Side-chain edits to a minibinder against a Chloroflexota AB hydrolase-1 domain-containing protein

A lysine stands out among the largely hydrophobic strand residues of this site on an AB hydrolase-1 domain-containing protein from Chloroflexota. All structures and effects on binding described here come from computational prediction, not from experiment.

Target sequence: MTNNTNNPAGNYAAVNGINLYYEIHGTGEPLIMLHGGFGTFDMFAALSPALMRDHQVIGVDLYGHGRTAITDRAIDFEQMGDDIASLIQHLGLEKADVLGYSLGGAVALQTAIRHPERVNKLVLISAPFKHTGWHSETQTGMSSIALSSSLALLYMKPI

Starting binder, 87 residues: GKVTVGAYELENGAPVYSVEVEKDGEIVGTAQNIDENSKKFTPGSLERMFMILDIMGILFKEIDPELEKEFEKAREEARKLYEENNQ

Predicted starting complex, target first:
Amino acid sequence: MTNNTNNPAGNYAAVNGINLYYEIHGTGEPLIMLHGGFGTFDMFAALSPALMRDHQVIGVDLYGHGRTAITDRAIDFEQMGDDIASLIQHLGLEKADVLGYSLGGAVALQTAIRHPERVNKLVLISAPFKHTGWHSETQTGMSSIALSSSLALLYMKPI
Amino acid sequence: GKVTVGAYELENGAPVYSVEVEKDGEIVGTAQNIDENSKKFTPGSLERMFMILDIMGILFKEIDPELEKEFEKAREEARKLYEENNQ
Repeated sequence: MTNNTNNPAGNYAAVNGINLYYEIHGTGEPLIMLHGGFGTFDMFAALSPALMRDHQVIGVDLYGHGRTAITDRAIDFEQMGDDIASLIQHLGLEKADVLGYSLGGAVALQTAIRHPERVNKLVLISAPFKHTGWHSETQTGMSSIALSSSLALLYMKPI
Repeated sequence: GKVTVGAYELENGAPVYSVEVEKDGEIVGTAQNIDENSKKFTPGSLERMFMILDIMGILFKEIDPELEKEFEKAREEARKLYEENNQ
């Protein structure tokens, strides 16, 4: 299964002992999109065409999801973040913007923490997010929004 | 439901645009647009904020259809925040 018959943009990257499925759409600034739990890149189908006008959209099926087969490796957000960093290198990119929803947000965060030189801008949507520097006594009048966001991170559900 | 847009800076001066989605008194979604390498909001920051609001609008549409209007209002709020921070 070369897997390009139903999705001509699809490809596989052999990284970190897995065959990571990815798709590339459009040109411009590279943007990696990471789906939520029990999903695949296809959850972004309604959105990715609009983004292709200004971005090189790189969709991923995360380890153990969709077209990326599970192996002996455990599900581990740190290792999945390493997979994304290795994909960036595999594609010949110095860095990319990374966006993640829910579980994909946890993976995006781990990618940025473990490989900051590979991540340009980070977008987290409904992710389990801890950034304790934001709760310091130096927070400004936006403290209620930051506190609300922190509380919402405790309530995380897959789609 | 409600959609609230905010902006603040990390201690190192990096800008953060944020979104909070509330339904029935509970926070059901959040987003943070973080660029620790930038010390200033850029036109790209606003474009990413619109992208975030579009994504959240799709993801939360089935939870509460009334939120669609709130996401549209939030786009204008994001534009205003960008203009205020970029004089």

The binder's third strand initially pairs with a target strand, with T30, Q32 and I34 making backbone hydrogen bonds to target S126, L124 and L122, respectively. The target lysine, K121, forms a salt bridge with binder D35. From the binder's first helix, M51, I52, I55, M56 and I58 cover a hydrophobic target surface that includes L47, L51, V123 and I125. Each step edits the binder and is compared with the baseline, the best design so far.

Step 1. E36D leaves predicted affinity essentially unchanged and is not kept. Neither acid makes a lasting target contact from this loop position, which may explain the indifference, although the binder shifts and its Y8 leaves target M142.

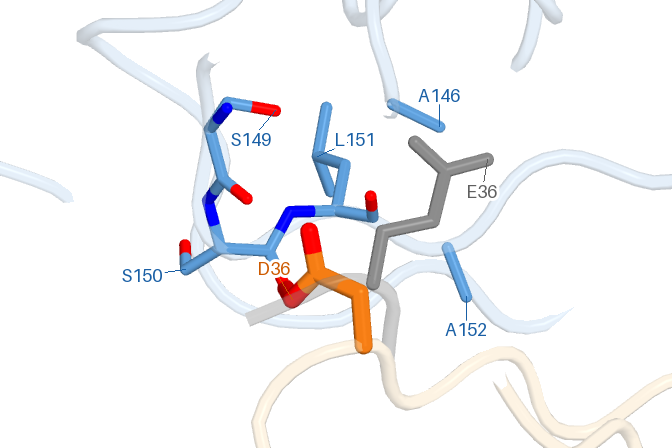
E36D near target S149, S150 and L151, with the old side chain gray, the new one orange and target residues blue. In every panel, a dashed line is a polar contact in that particular model; the text goes by what most predictions agree on, which may be fewer bonds.

Step 2. V28L is expected to reduce affinity. The valine, in the third strand, only grazes target S126, and with leucine the binder cannot be placed reliably. So marginal a contact explains little, but valine's stronger preference for strands may matter.

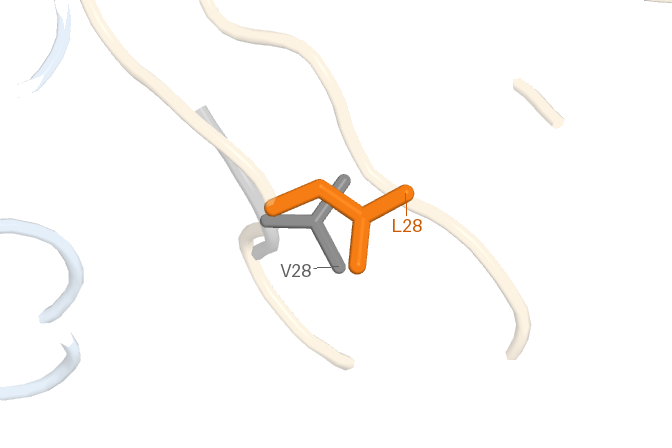
V28L, with no target residue near enough to show.

Step 3. With T30Y, affinity is expected to fall. Threonine hydrogen-bonds to target S126 through its backbone, whereas the variant has no well-defined binding mode. Tyrosine offers the same backbone groups, so its bulk may be what disturbs the strand pairing.

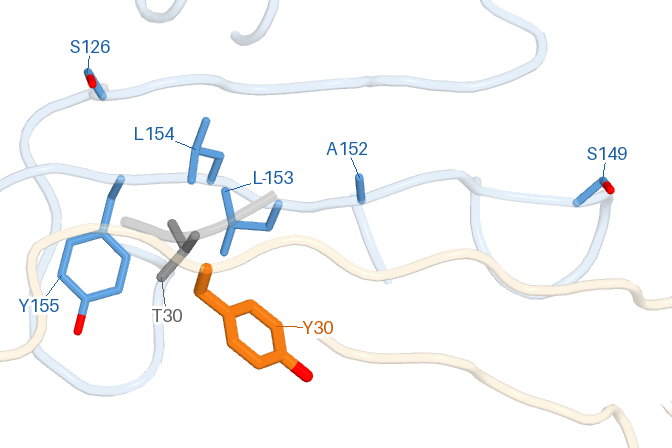
T30Y with target S126, L153, L154 and Y155.

Step 4. R48Y lowers the expected affinity. The arginine, in the first helix, rests against target K121 despite their shared positive charge. Tyrosine leaves the binder's placement uncertain, suggesting that a neutral ring is no remedy for that repulsion.

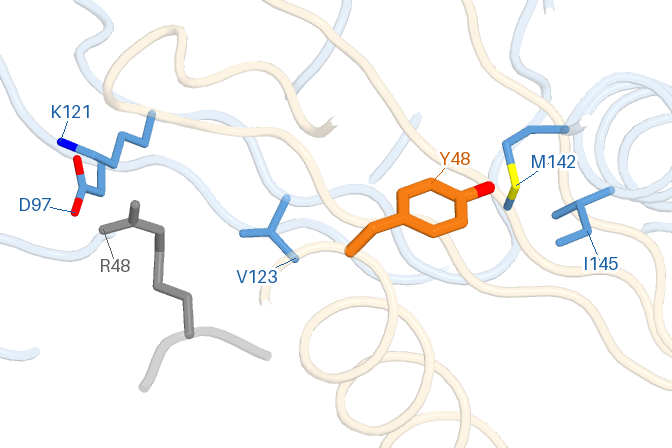
R48Y with target D97, K121 and V123.

Step 5. I55T is expected to reduce affinity. Isoleucine reaches from the first helix to target L47, L99 and I125, and no dependable complex emerges with threonine. A smaller, polar side chain probably fits this greasy patch poorly.

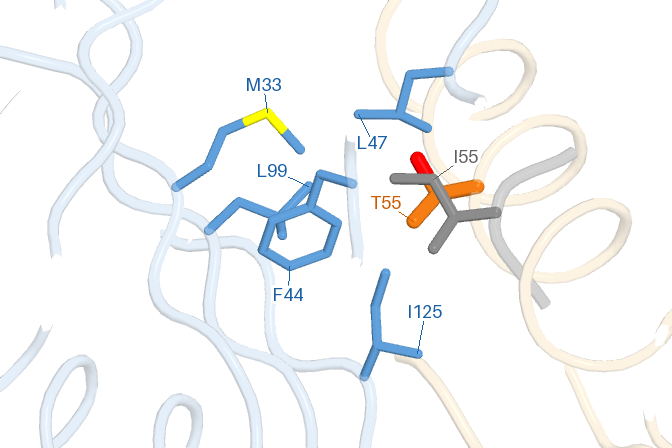
I55T with target L47, L99 and I125.

Step 6. For L10Q, the prediction is reduced affinity. This first-strand leucine has no persistent target contact in the baseline, yet the variant's docking is uncertain. The contacts do not explain the loss.

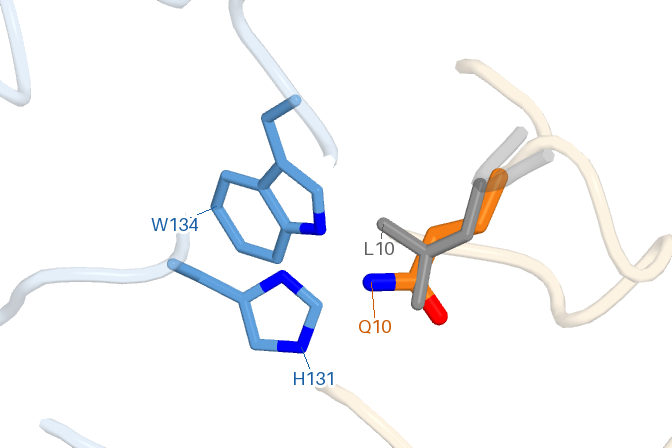
L10Q with target H131 and W134.

Step 7. T30I/I34L is expected to lower affinity. The original residues pair with the backbone of target S126 and L122, and the variant finds no clear position. Either edit could unsettle the strand, and this step does not separate them.

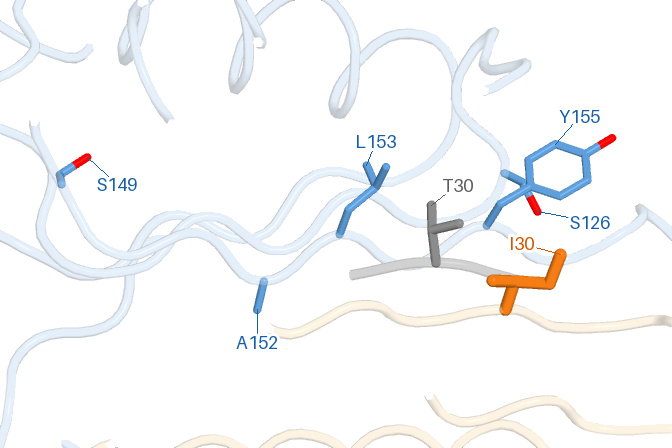
T30I with target S126, L153 and Y155.

Step 8. V5A reduces predicted affinity. The first-strand valine has no stable partner on the target, and the alanine variant is not placed with confidence. The binder's own fold may suffer, but the interface offers no explanation.

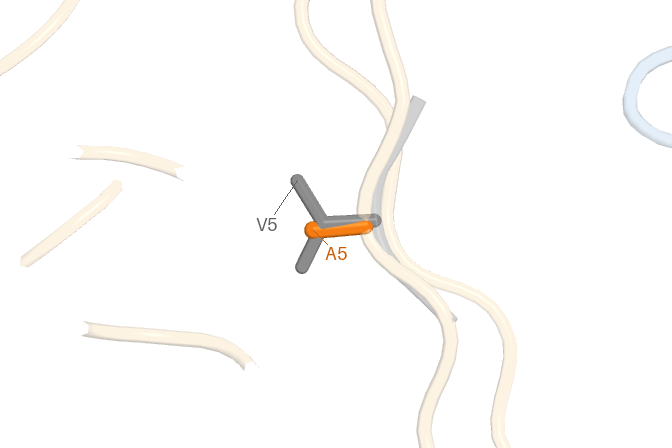
V5A, with no target residue within drawing distance.

Step 9. With N37T/M56Q, affinity is expected to decline. In the baseline, loop residue N37 brushes target K95 and N120, while helical M56 lies against target I125. The variant's arrangement is unresolved. A polar amide may suit that hydrophobic neighbor poorly, though either edit could be responsible.

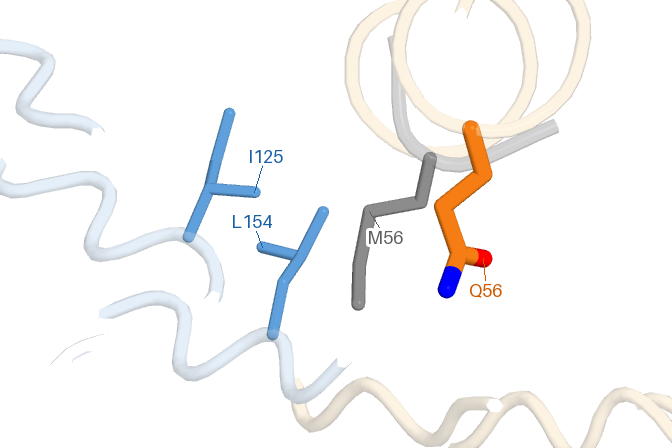
M56Q with target I125 and L154.

Step 10. G57S is expected to reduce affinity. This first-helix glycine makes no sustained target contact, and serine yields no reliable complex. The cause is not evident from the contacts.

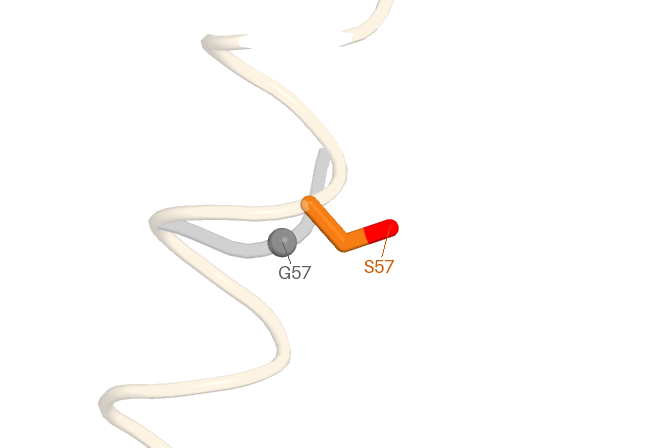
G57S, with no target residue close enough to appear.

Step 11. I34G lowers predicted affinity. Isoleucine pairs with the backbone of target L122, whereas glycine leaves the binding mode undefined. Glycine's flexibility and lack of a side chain plausibly destabilize the paired strand.

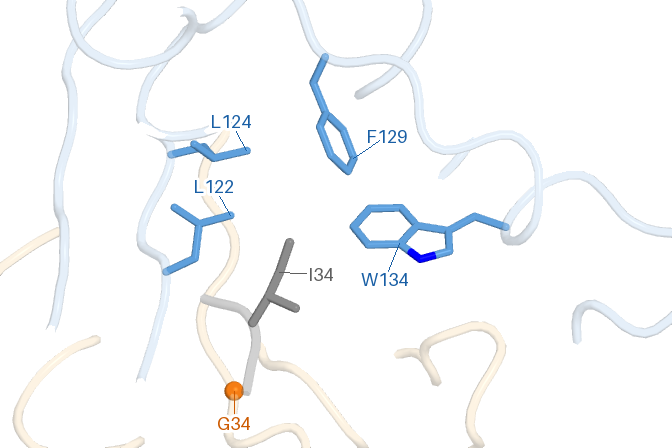
I34G with target L122, L124, F129 and W134.

Step 12. For I27F/N37H, reduced affinity is expected. Third-strand I27 only skims target Y155, as N37 does target K95 and N120. The variant has no trustworthy placement, and these faint contacts do not reveal which edit is at fault.

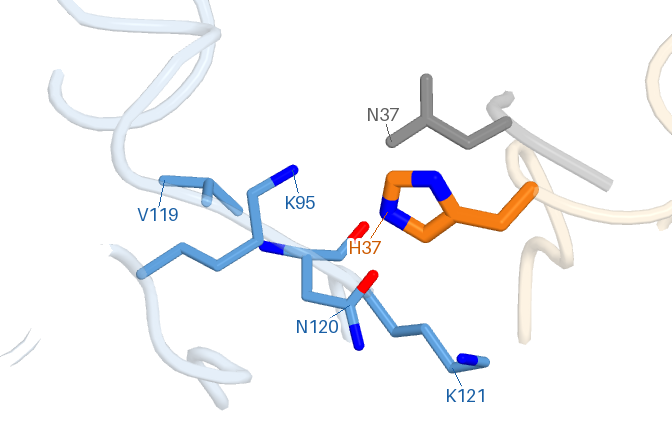
N37H with target K95, V119, N120 and K121.

Step 13. E36V is expected to enhance affinity and enters the baseline. Where glutamate has no lasting contact, valine rests on target N120 and forms a backbone hydrogen bond with it. The binder shifts, and its N37 gains a hydrogen bond to the backbone of target V119. Valine favors extended conformations and probably lets the strand pairing continue into the loop, which aspartate in step 1 does not achieve.

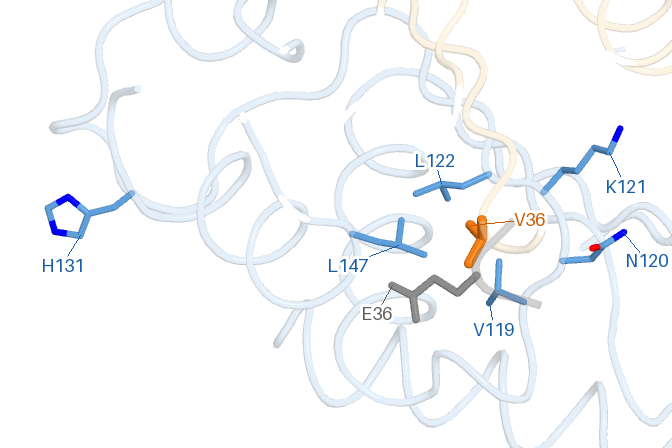
E36V with target V119, N120, K121 and L122.

Step 14. I34V/V36Q reduces the expected affinity. Baseline I34 and V36 both hydrogen-bond to and nestle against their target partners, L122 and N120, but the variant cannot be positioned reliably. Shortening one hydrophobic side chain and making the other polar may loosen this stretch, with neither effect isolated.

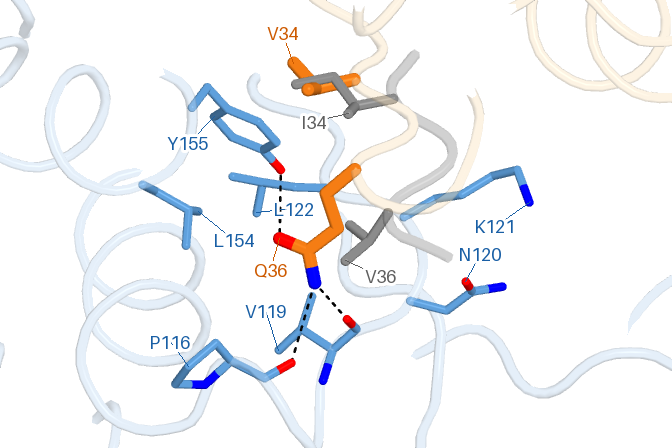
I34V/V36Q with target P116, V119, N120 and L122.

Step 15. N37S/M51F is expected to enhance affinity greatly, and both edits are carried forward. Serine hydrogen-bonds to target N120, replacing asparagine's bond to V119. In the helix, methionine touches target L31, L51 and L99, whereas phenylalanine meets target L51, H55 and V123. As the binder shifts, its V36 gains target P116 and V119, and its N12 reaches target P158. Binder E47 moves away from the like charge of target D54, while binder A31 and I52 lose target I125 and V123. The ring may fill the hydrophobic surface better and serine may let the loop settle closer, but the credit cannot be divided.

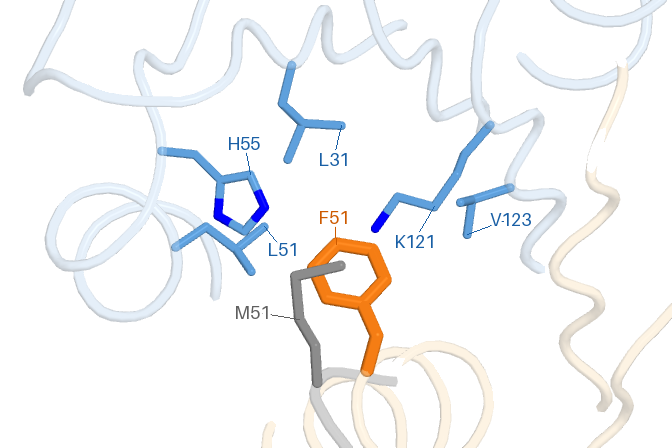
M51F with target L31, L51, H55 and V123.

Step 16. With R48K/M56Q, affinity is expected to fall sharply. Arginine leans on target K121, but lysine keeps the positive charge without any steady contact. Methionine now sits against target A127, whereas glutamine only brushes I125 and A127. Lost packing at either position could account for the result, even though binder I55 gains contact with target I125 in the shifted complex.

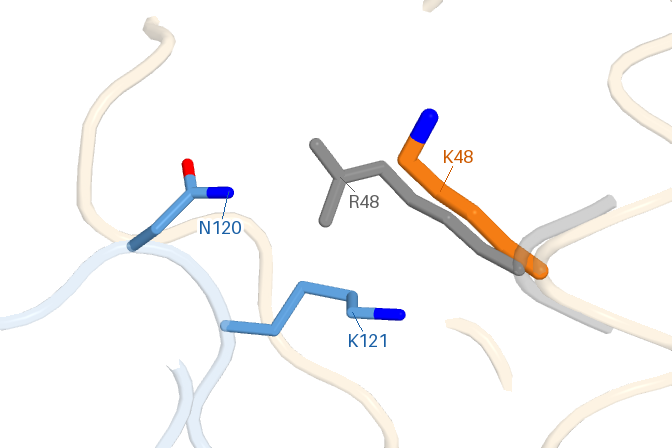
R48K with target N120 and K121.

Step 17. I34L, now on its own, is expected to reduce affinity greatly. Isoleucine both pairs with and presses against target L122, and leucine gives no convincing complex. Because the two are isomers, shape is the likely cause: isoleucine branches next to the backbone, which suits a strand.

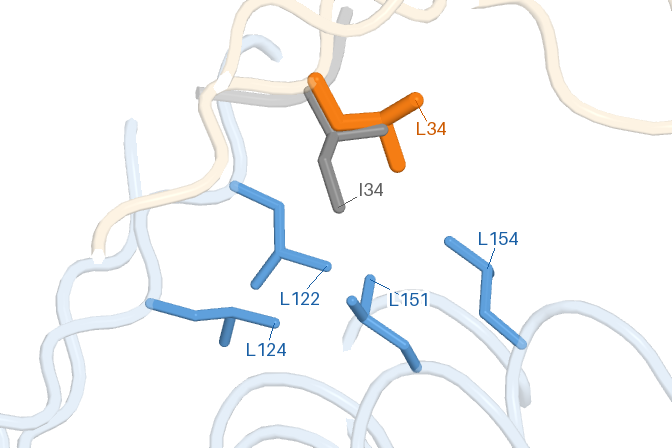
I34L with target L122, L124, L151 and L154.

Step 18. R48D enhances the expected affinity and is kept. Arginine merely lies against target K121, while aspartate forms a salt bridge with it. Binder V36 and I55 gain contact with target L122 and L51, respectively, and binder N12 leaves target P158. Charge complementarity is the probable reason, since neither tyrosine nor lysine could supply it.

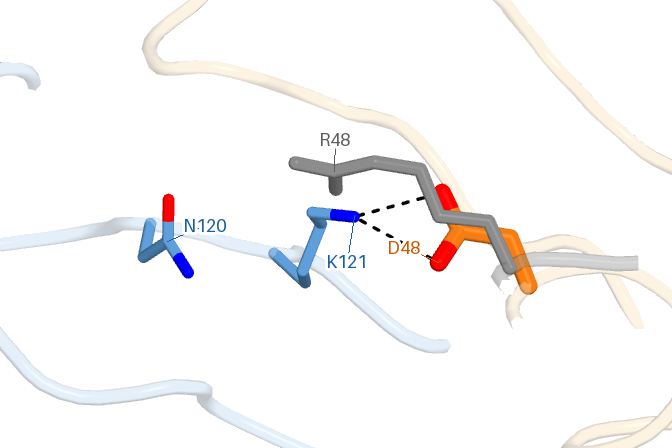
R48D with target N120 and K121.

The best design overall carries E36V/N37S/R48D/M51F. Its interface is modelled with confidence, and its affinity is expected to be far higher than that of the starting binder.

Final sequence: GKVTVGAYELENGAPVYSVEVEKDGEIVGTAQNIDVSSKKFTPGSLEDMFFILDIMGILFKEIDPELEKEFEKAREEARKLYEENNQ

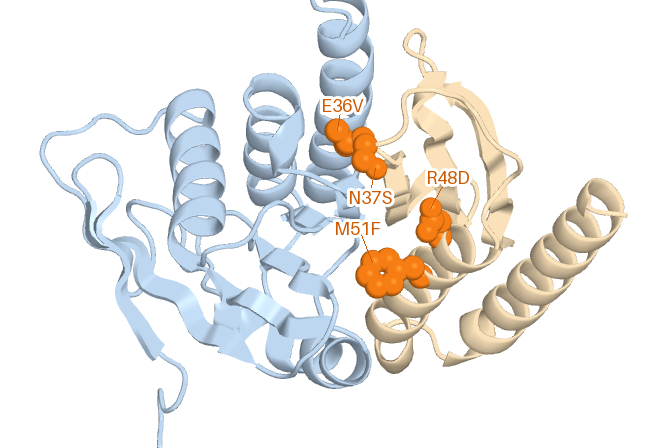
The final complex, with the target pale blue, the binder pale orange and side chains that differ from the start as orange spheres.

The predictions favor a binder that pairs its backbone with the target from S126 to N120, using binder positions 30, 32, 34, 36 and 37. Side chains branched next to the backbone suit this stretch: threonine at 30, isoleucine at 34 against target L122, and valine at 36 against target P116, V119 and L122. Serine at 37 supplies a hydrogen bond to target N120.

On the helix, they favor an acid at 48 facing target K121, with hydrophobic residues beyond it. Binder F51, favored in combination with S37, covers target L51, H55 and V123. Binder I55 and I58 cover target L47, and binder M56 and F60 cover target A127.

The predictions disfavor tyrosine at 30, glycine or leucine at 34, a positive charge or tyrosine at 48, and polar replacements at 55 and possibly 56. They also discourage assuming that positions with little target contact are free to vary, since the edits at 5, 10, 28 and 57 all reduce expected affinity.